A binder for this site has two kinds of chemistry to satisfy at once. The target, a phage protein from Bacillota, offers a mostly helical surface where leucines and phenylalanines lie among lysines and acidic residues. A binder has to cover the greasy parts without stranding a charge or a polar group. Here the binder is a 116-residue nanobody, and all the structures and binding effects described are computed, not measured.

The target sequence: MTTQKPTISGQTQSGFKYVLKKKDLNNFELFEALSELQDNPLLLPKVVLLLLGCEQKKMLYDHVREKDGTVPIEKIEKEITDIFKQVKEIKN

The starting nanobody: EVQLQASGGGLVQAGGSLRLSCAASRSINIFQPFGWYRQAPGKQRELVASIIGRDDTDYPDSVKGRFAISRDNAENTVYLQMNSLKPEDTAVYYCNTEISGVHEFWGQGTQVTVSS

Backbone model:
Amino acid sequence: MTTQKPTISGQTQSGFKYVLKKKDLNNFELFEALSELQDNPLLLPKVVLLLLGCEQKKMLYDHVREKDGTVPIEKIEKEITDIFKQVKEIKN
Amino acid sequence: EVQLQASGGGLVQAGGSLRLSCAASRSINIFQPFGWYRQAPGKQRELVASIIGRDDTDYPDSVKGRFAISRDNAENTVYLQMNSLKPEDTAVYYCNTEISGVHEFWGQGTQVTVSS
Repeated sequence: MTTQKPTISGQTQSGFKYVLKKKDLNNFELFEALSELQDNPLLLPKVVLLLLGCEQKKMLYDHVREKDGTVPIEKIEKEITDIFKQVKEIKN
Repeated sequence: EVQLQASGGGLVQAGGSLRLSCAASRSINIFQPFGWYRQAPGKQRELVASIIGRDDTDYPDSVKGRFAISRDNAENTVYLQMNSLKPEDTAVYYCNTEISGVHEFWGQGTQVTVSS
């Protein structure tokens, strides 16, 4: 019996290091949240949570947090975009 | 389920241009990668353009500088602008997308024929 690697790890262009569980990528709730995201942008935090889990979500917020304490939405979007780009490249 | 409809193919003389459209049946978001592929008879399907995010695009050398992919999320449509077409570009063109990195969706193909 062979075991497959259950995780995908990488680093975004800004230097955020992440680990994804393959089961989370196959999660229908992630699929549903992504399918609705354009019409309901308030789902972005849920997408982040379903993709990364609670601990890495907090780490991502701190990674992009500016000196005044804000977490810019556009930086979160860029980090998530980088992650999905890398997941597609690994499959290919 | 996302259904993709590719259109805009046809017959064009070498040096001409065509714009292909890939309409999605549901809203598309910036985390969905989109790709255009082509397949000529007897050849393997090949990627000719990809986009993720707002404008993160990539092209193989065979079409770089001649093809441009773009997206319009308000129209739920991704485009492929093909310029300076060559007979070697003759193929059936397909679009695809993915959701969550594992769920692929493919459109029906549209024929592009470039005459010399």

Residues are numbered sequentially along each chain, not by an antibody scheme. In the starting model, the nanobody's F31, in CDR1, nestles among target L37, L44, I80 and F84. CDR2 forms salt bridges from R54 to target E77 and from D56 to target K85, while CDR3 lies across target L25, F31 and L34. Each round mutates the baseline, meaning the best design so far.

Round 1. What does I52R do in CDR2?

Prediction: The modelled interaction gets weaker, and the baseline stays. I52 rests against target T81, F84 and K85, whereas the arginine variant has no reliable placement. A positive charge next to K85 is a plausible problem, as is the loss of a compact hydrophobic side chain.

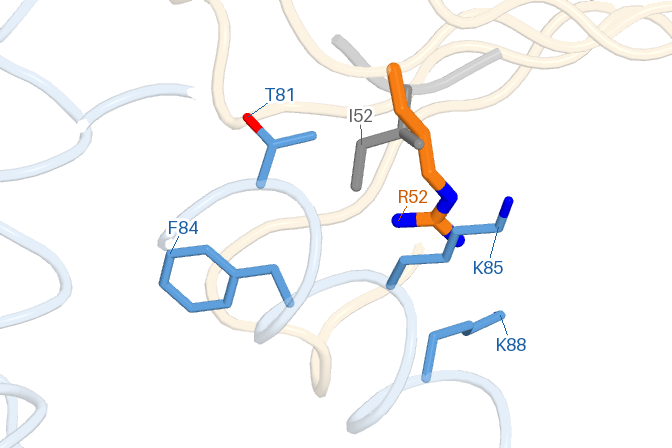
I52R near target T81, F84, K85 and K88, with the old side chain gray, the new one orange and target residues blue. The close-ups each come from a single predicted structure, whose polar contacts are dashed; some don't hold up in repeat predictions, and the text doesn't count them.

Round 2. How does P33F fare in CDR1?

Prediction: It is a predicted gain and joins the baseline. Both proline and phenylalanine lean on target K88, but the aromatic ring may cover more of the lysine's hydrocarbon stem. Removing proline could also let the loop settle differently. Elsewhere, the nanobody's S100 picks up target F84 and its S27 eases away from target Q38.

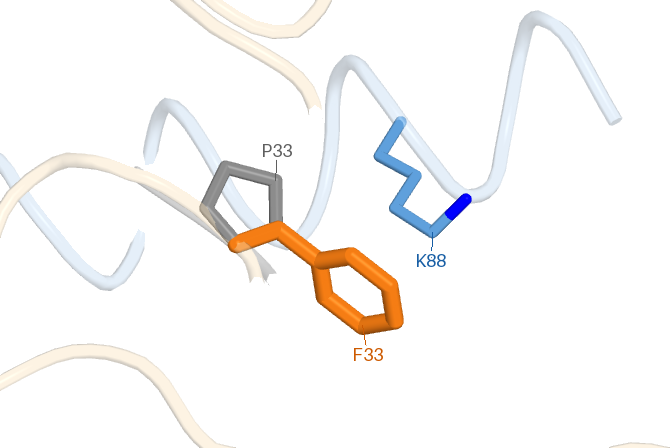
P33F beside target K88.

Round 3. What follows from N29D, also in CDR1?

Prediction: The mutation is predicted to be severely damaging and is dropped. N29 hydrogen-bonds to the backbone of target L34, and the variant cannot be placed with confidence. Aspartate has nearly the same shape, but it cannot donate a hydrogen bond to a carbonyl, and it brings negative charge toward a helix that already carries acids. Either could explain the loss.

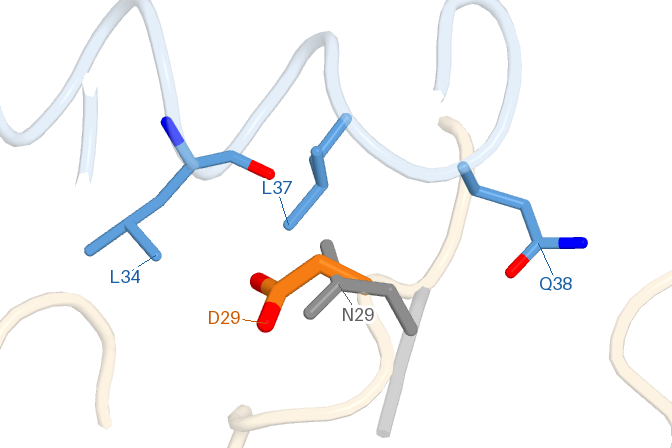
N29D with target L34, L37 and Q38.

Round 4. What is the effect of V102D in CDR3?

Prediction: The modelled interaction gets much weaker, so valine stays. V102 touches target L25 and K91, and no trustworthy arrangement emerges with aspartate. The lysine might look like a partner for an acid, but the cost of pressing a carboxylate against leucine probably matters more.

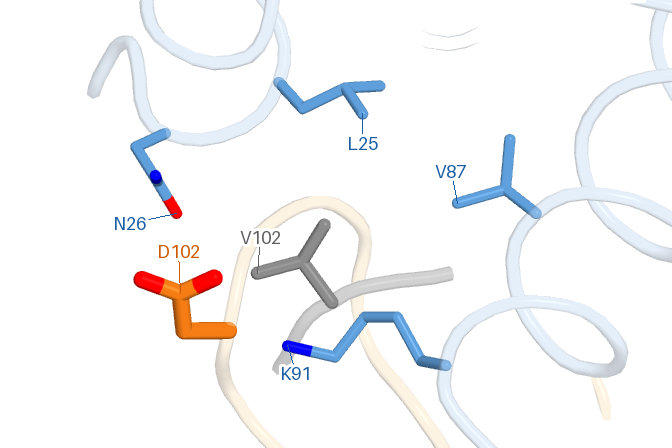
V102D, laid onto the earlier design's pose, with target L25, N26, V87 and K91.

Round 5. Where does I30N in CDR1 lead?

Prediction: It leads to a large predicted loss and is not kept. I30 lies against target E77, and the asparagine variant has no dependable binding geometry. That single contact hardly explains so large an effect. The isoleucine may also help shape the loop that presents its neighbor, the nanobody's F31.

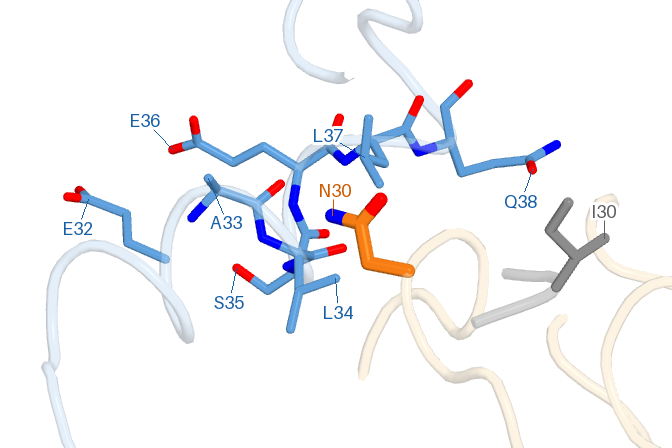
I30N, laid onto the earlier design's pose, with the target stretch from E32 to Q38.

Round 6. What happens when S27R and N29D are made together in CDR1?

Prediction: The pair is predicted to be harmful, and neither is kept. S27 only grazes the target, while R27 reaches target D39 and forms a salt bridge. D29 still touches target L34 but lacks asparagine's hydrogen bond to its backbone. The loss is smaller than with N29D alone, so the arginine seems to compensate in part, though this does not show how it would fare by itself.

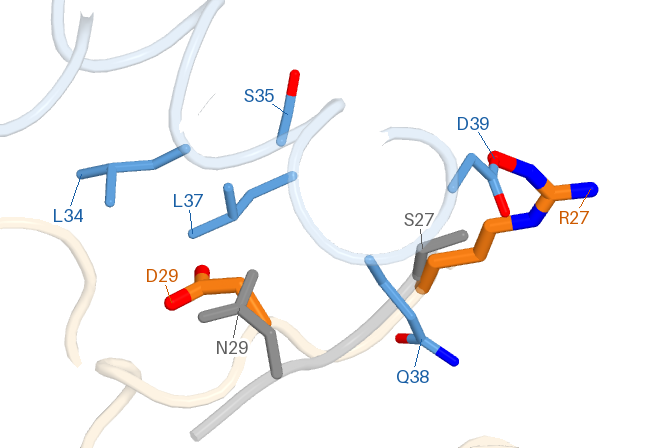
S27R and N29D with target L34, S35, L37, Q38 and D39.

Round 7. How does the interface respond to G101D in CDR3?

Prediction: The modelled interaction weakens, and glycine remains. G101 skims target F84, V87, K88 and K91, while aspartate only brushes N26 and K91, without a salt bridge. The nanobody's S100 loses both its hydrogen bond to the L25 backbone and its contact with F84, and the nanobody's F31 parts from target L34. Glycine probably permits a close fit that the added side chain disturbs.

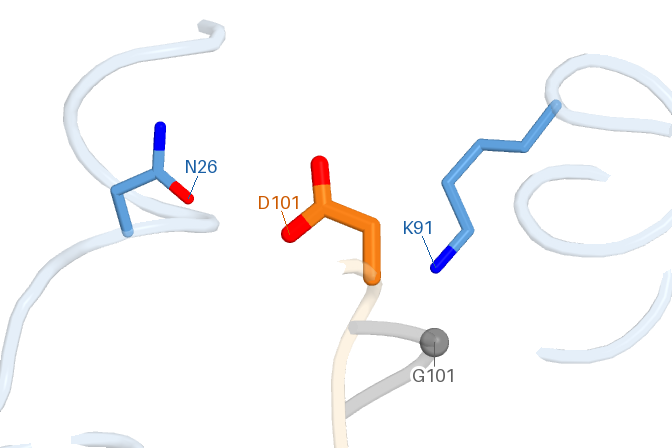
G101D with target N26 and K91, the old binder laid onto the new pose.

Round 8. What about G53D in CDR2?

Prediction: This is predicted to be very harmful and is set aside. G53 makes only glancing contact with target T81, and the variant's position is uncertain, so the contacts say little. There may be no room for a side chain, or the turn may need glycine's backbone freedom.

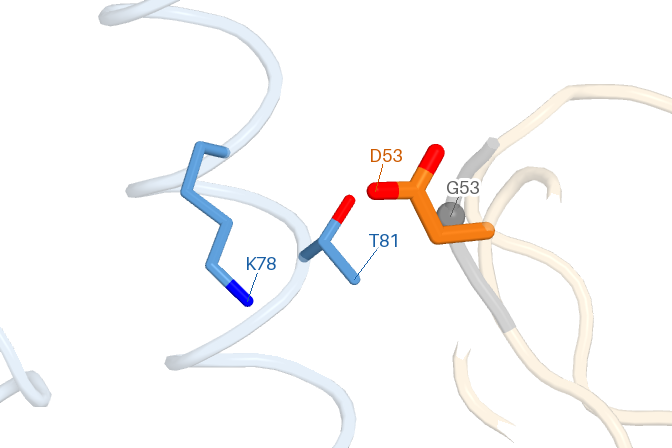
G53D near target K78 and T81.

Round 9. What does V102L do in CDR3?

Prediction: It is predicted to be harmless but no improvement, so the baseline stands. Leucine keeps valine's contact with target L25 and gives up K91, and the nanobody's S100 loses its hydrogen bond to the L25 backbone. Set beside V102D, this suggests that a nonpolar surface against L25 matters more than its exact shape.

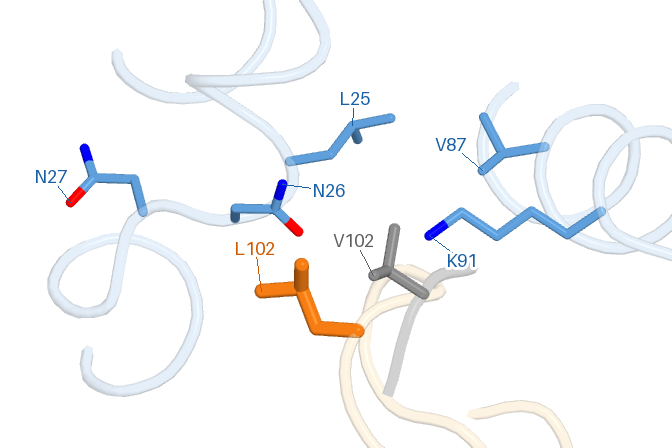
V102L with target L25, N26, N27, V87 and K91.

Round 10. How does H103Y turn out, one residue along?

Prediction: The modelled interaction gets stronger, and Y103 enters the baseline. Histidine sits against target F31. Tyrosine keeps that contact and adds a hydrogen bond to the backbone of target N26, which seems a good match for a spot where an aromatic ring borders a polar loop. The nanobody's S27 also regains target Q38, and its S100 trades target F84 for L30.

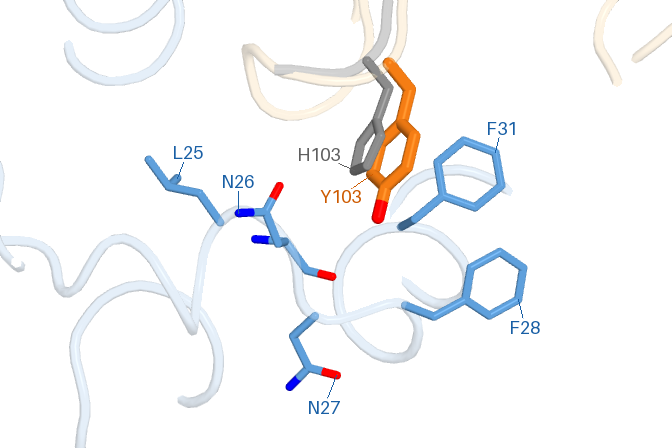
H103Y with target L25, N26, N27, F28 and F31.

Round 11. What comes of I52Y in CDR2?

Prediction: The result is a predicted loss, and isoleucine stays. Tyrosine retains the contacts with target F84 and K85, reaches K88 and hydrogen-bonds to the F84 backbone. However, the nanobody's D58 loses a salt bridge to K85, and its S100 leaves target L30. With arginine also unfavorable here, the position appears to prefer a compact nonpolar residue.

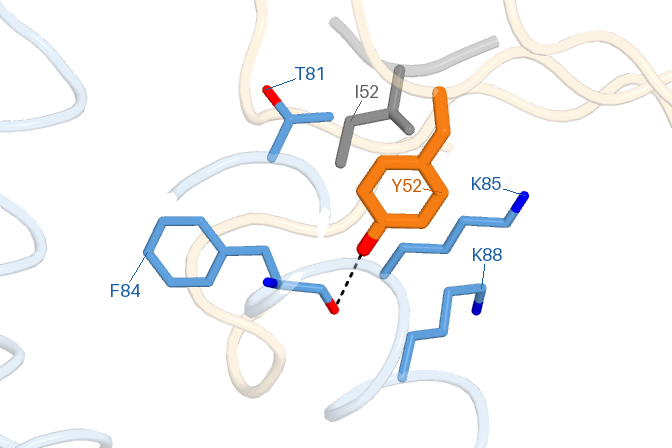
I52Y with target T81, F84, K85 and K88.

Round 12. What does F31W do in the nanobody's CDR1?

Prediction: It is predicted to be highly damaging and is discarded. Phenylalanine contacts target L34, L37, L44, E77, I80, T81 and F84. Tryptophan keeps them all, reaches V47 and hydrogen-bonds to T81, so the contacts do not explain the result. The larger ring may strain a pocket that phenylalanine already fills, a reminder that touching more residues need not mean fitting better.

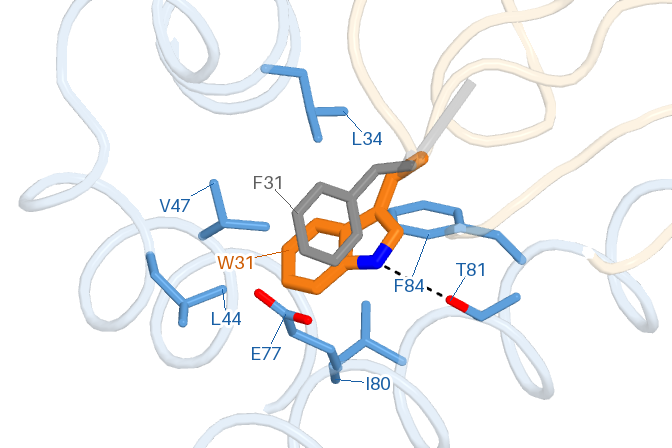
F31W among target L34, L44, V47, E77, I80, T81 and F84.

Round 13. How do I99S and V102Y fare together in CDR3?

Prediction: The pair is predicted to be advantageous, and both are carried forward. S99 keeps isoleucine's contact with target F31 but lets go of L34. Y102 extends from target L25, which valine also touched, to N26 and K91.

Around them, the nanobody's S100 moves from target L30 to L25 and F84, its Y103 shifts its hydrogen bond from the backbone of target N26 to the side chain, and its E98 loses a salt bridge to target K88. The broader ring at 102 may help, or the smaller residue at 99 may let the loop reseat. Neither mutation was tried alone, so the credit belongs to the pair.

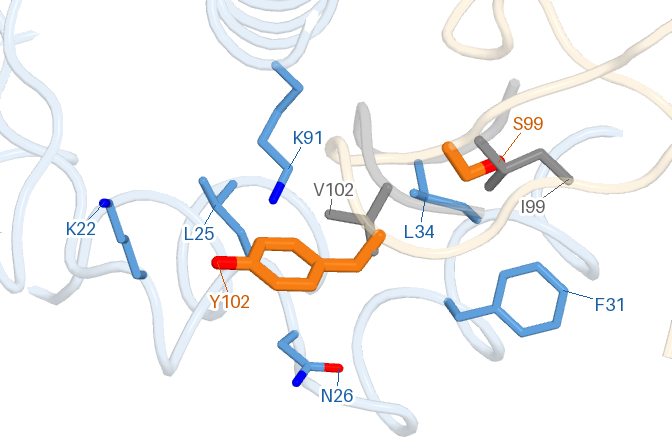
I99S and V102Y with target K22, L25, N26, F31, L34 and K91.

Round 14. What is the effect of S100N, in the same loop?

Prediction: It is predicted to be tolerated, with no real gain, and serine is retained. Both residues hydrogen-bond to the backbone of target L25 and touch F84. Asparagine swaps packing on L25 for L30 and L34, while the nanobody's Y103 loses a hydrogen bond to the backbone of target N27. The changes seem to cancel.

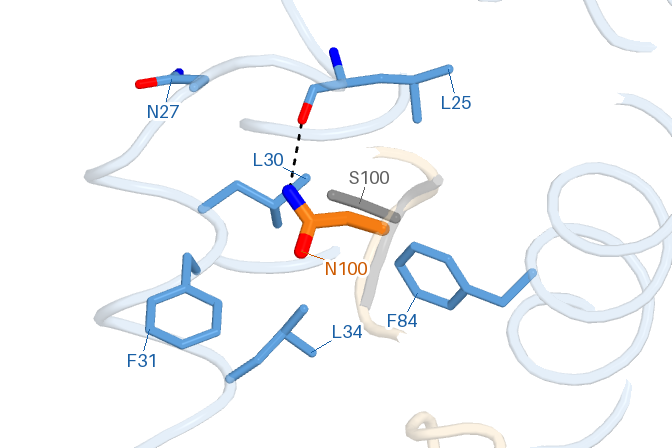
S100N with target L25, N27, L30, F31, L34 and F84.

Round 15. What does I30N do on the current baseline?

Prediction: Once again the modelled interaction gets much weaker, and isoleucine stays. I30 still rests on target E77, and the variant again lacks a credible placement. The same result on two backgrounds suggests that the intervening CDR3 mutations have not relieved CDR1's need for this hydrophobic residue.

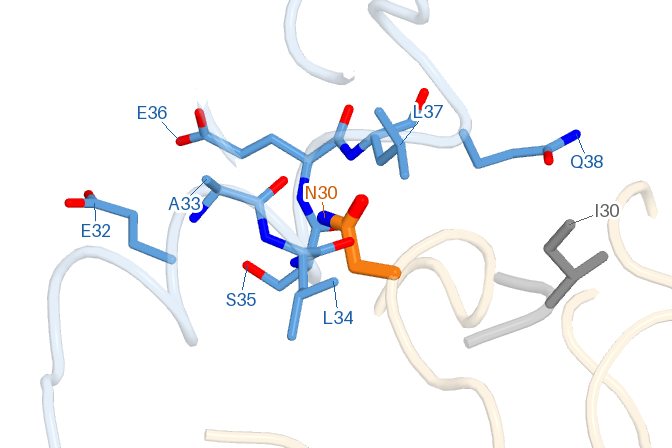
I30N, laid onto the earlier design's pose, near target residues E32 through Q38.

Round 16. How does F33Y fare in CDR1?

Prediction: The predicted effect is neutral, so F33 remains. Either ring lies against target K88, and the hydroxyl finds no new partner on the target. The ring itself is probably what counts.

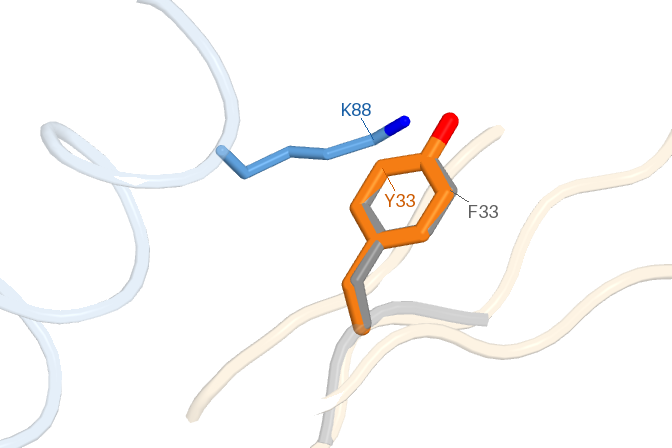
F33Y beside target K88.

Round 17. What follows from N29S in CDR1?

Prediction: It is predicted to be helpful and becomes part of the baseline. Serine preserves the hydrogen bond to the backbone of target L34 and adds contact with L37. The nanobody's Q32 now touches L34 and hydrogen-bonds to target S35, and its F33 reaches target K85, although its E98 loses packing against K88. Unlike aspartate, serine is a neutral donor, and its small size may let the loop draw closer.

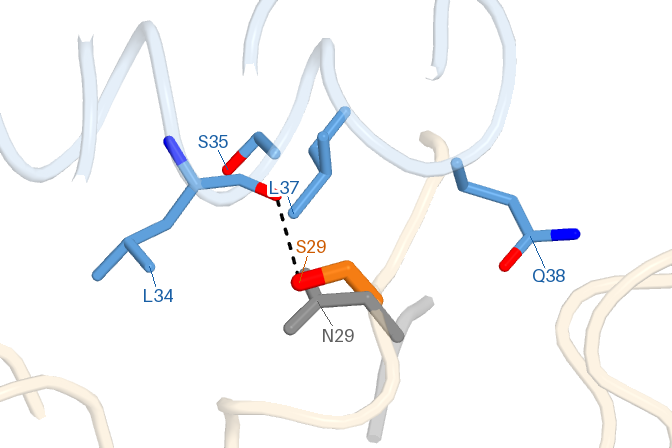
N29S with target L34, S35, L37 and Q38.

The best design overall carries N29S, P33F, I99S, V102Y and H103Y. Its interface is modelled with confidence, and its predicted interaction is much stronger than that of the starting nanobody.

The final sequence: EVQLQASGGGLVQAGGSLRLSCAASRSISIFQFFGWYRQAPGKQRELVASIIGRDDTDYPDSVKGRFAISRDNAENTVYLQMNSLKPEDTAVYYCNTESSGYYEFWGQGTQVTVSS

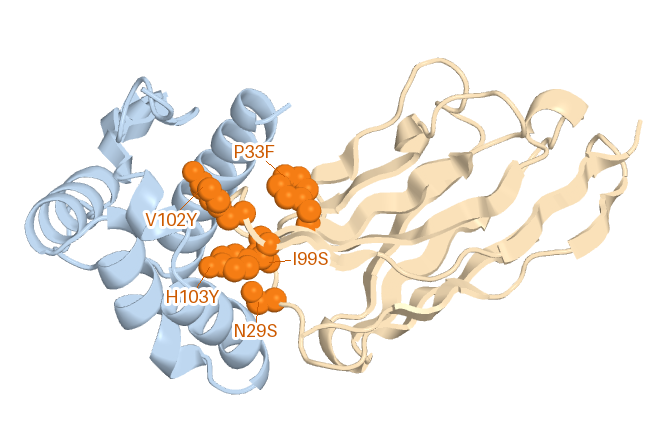
The whole final complex, with the target pale blue, the nanobody pale orange and side chains that differ from the start as orange spheres.

For this target, the predictions favor an interface centered on phenylalanine at nanobody position 31, in the pocket lined by target L34, L37, L44, I80 and F84. Around it they favor isoleucine at 30 and 52, a small neutral hydrogen-bond donor at 29 for the target's L34 backbone, and an aromatic ring at 33 against target K88.

In CDR3, they favor serine or asparagine at 100 to bond with the target's L25 backbone, a nonpolar or aromatic surface at 102 against L25, and tyrosine at 103 between target F31 and the N26 loop. Tyrosine at 102 is supported only in company with serine at 99. The final model also has salt bridges from R54, D56 and E98 to target E77, K85 and K88, though those positions were never varied.

The predictions argue against aspartate at 29 or 102, aspartate in place of the glycines at 53 and 101, asparagine at 30, and bulkier residues at 31 and 52. Despite the target's many lysines, none of the added acids paid off, and the modelled gains all came from uncharged side chains.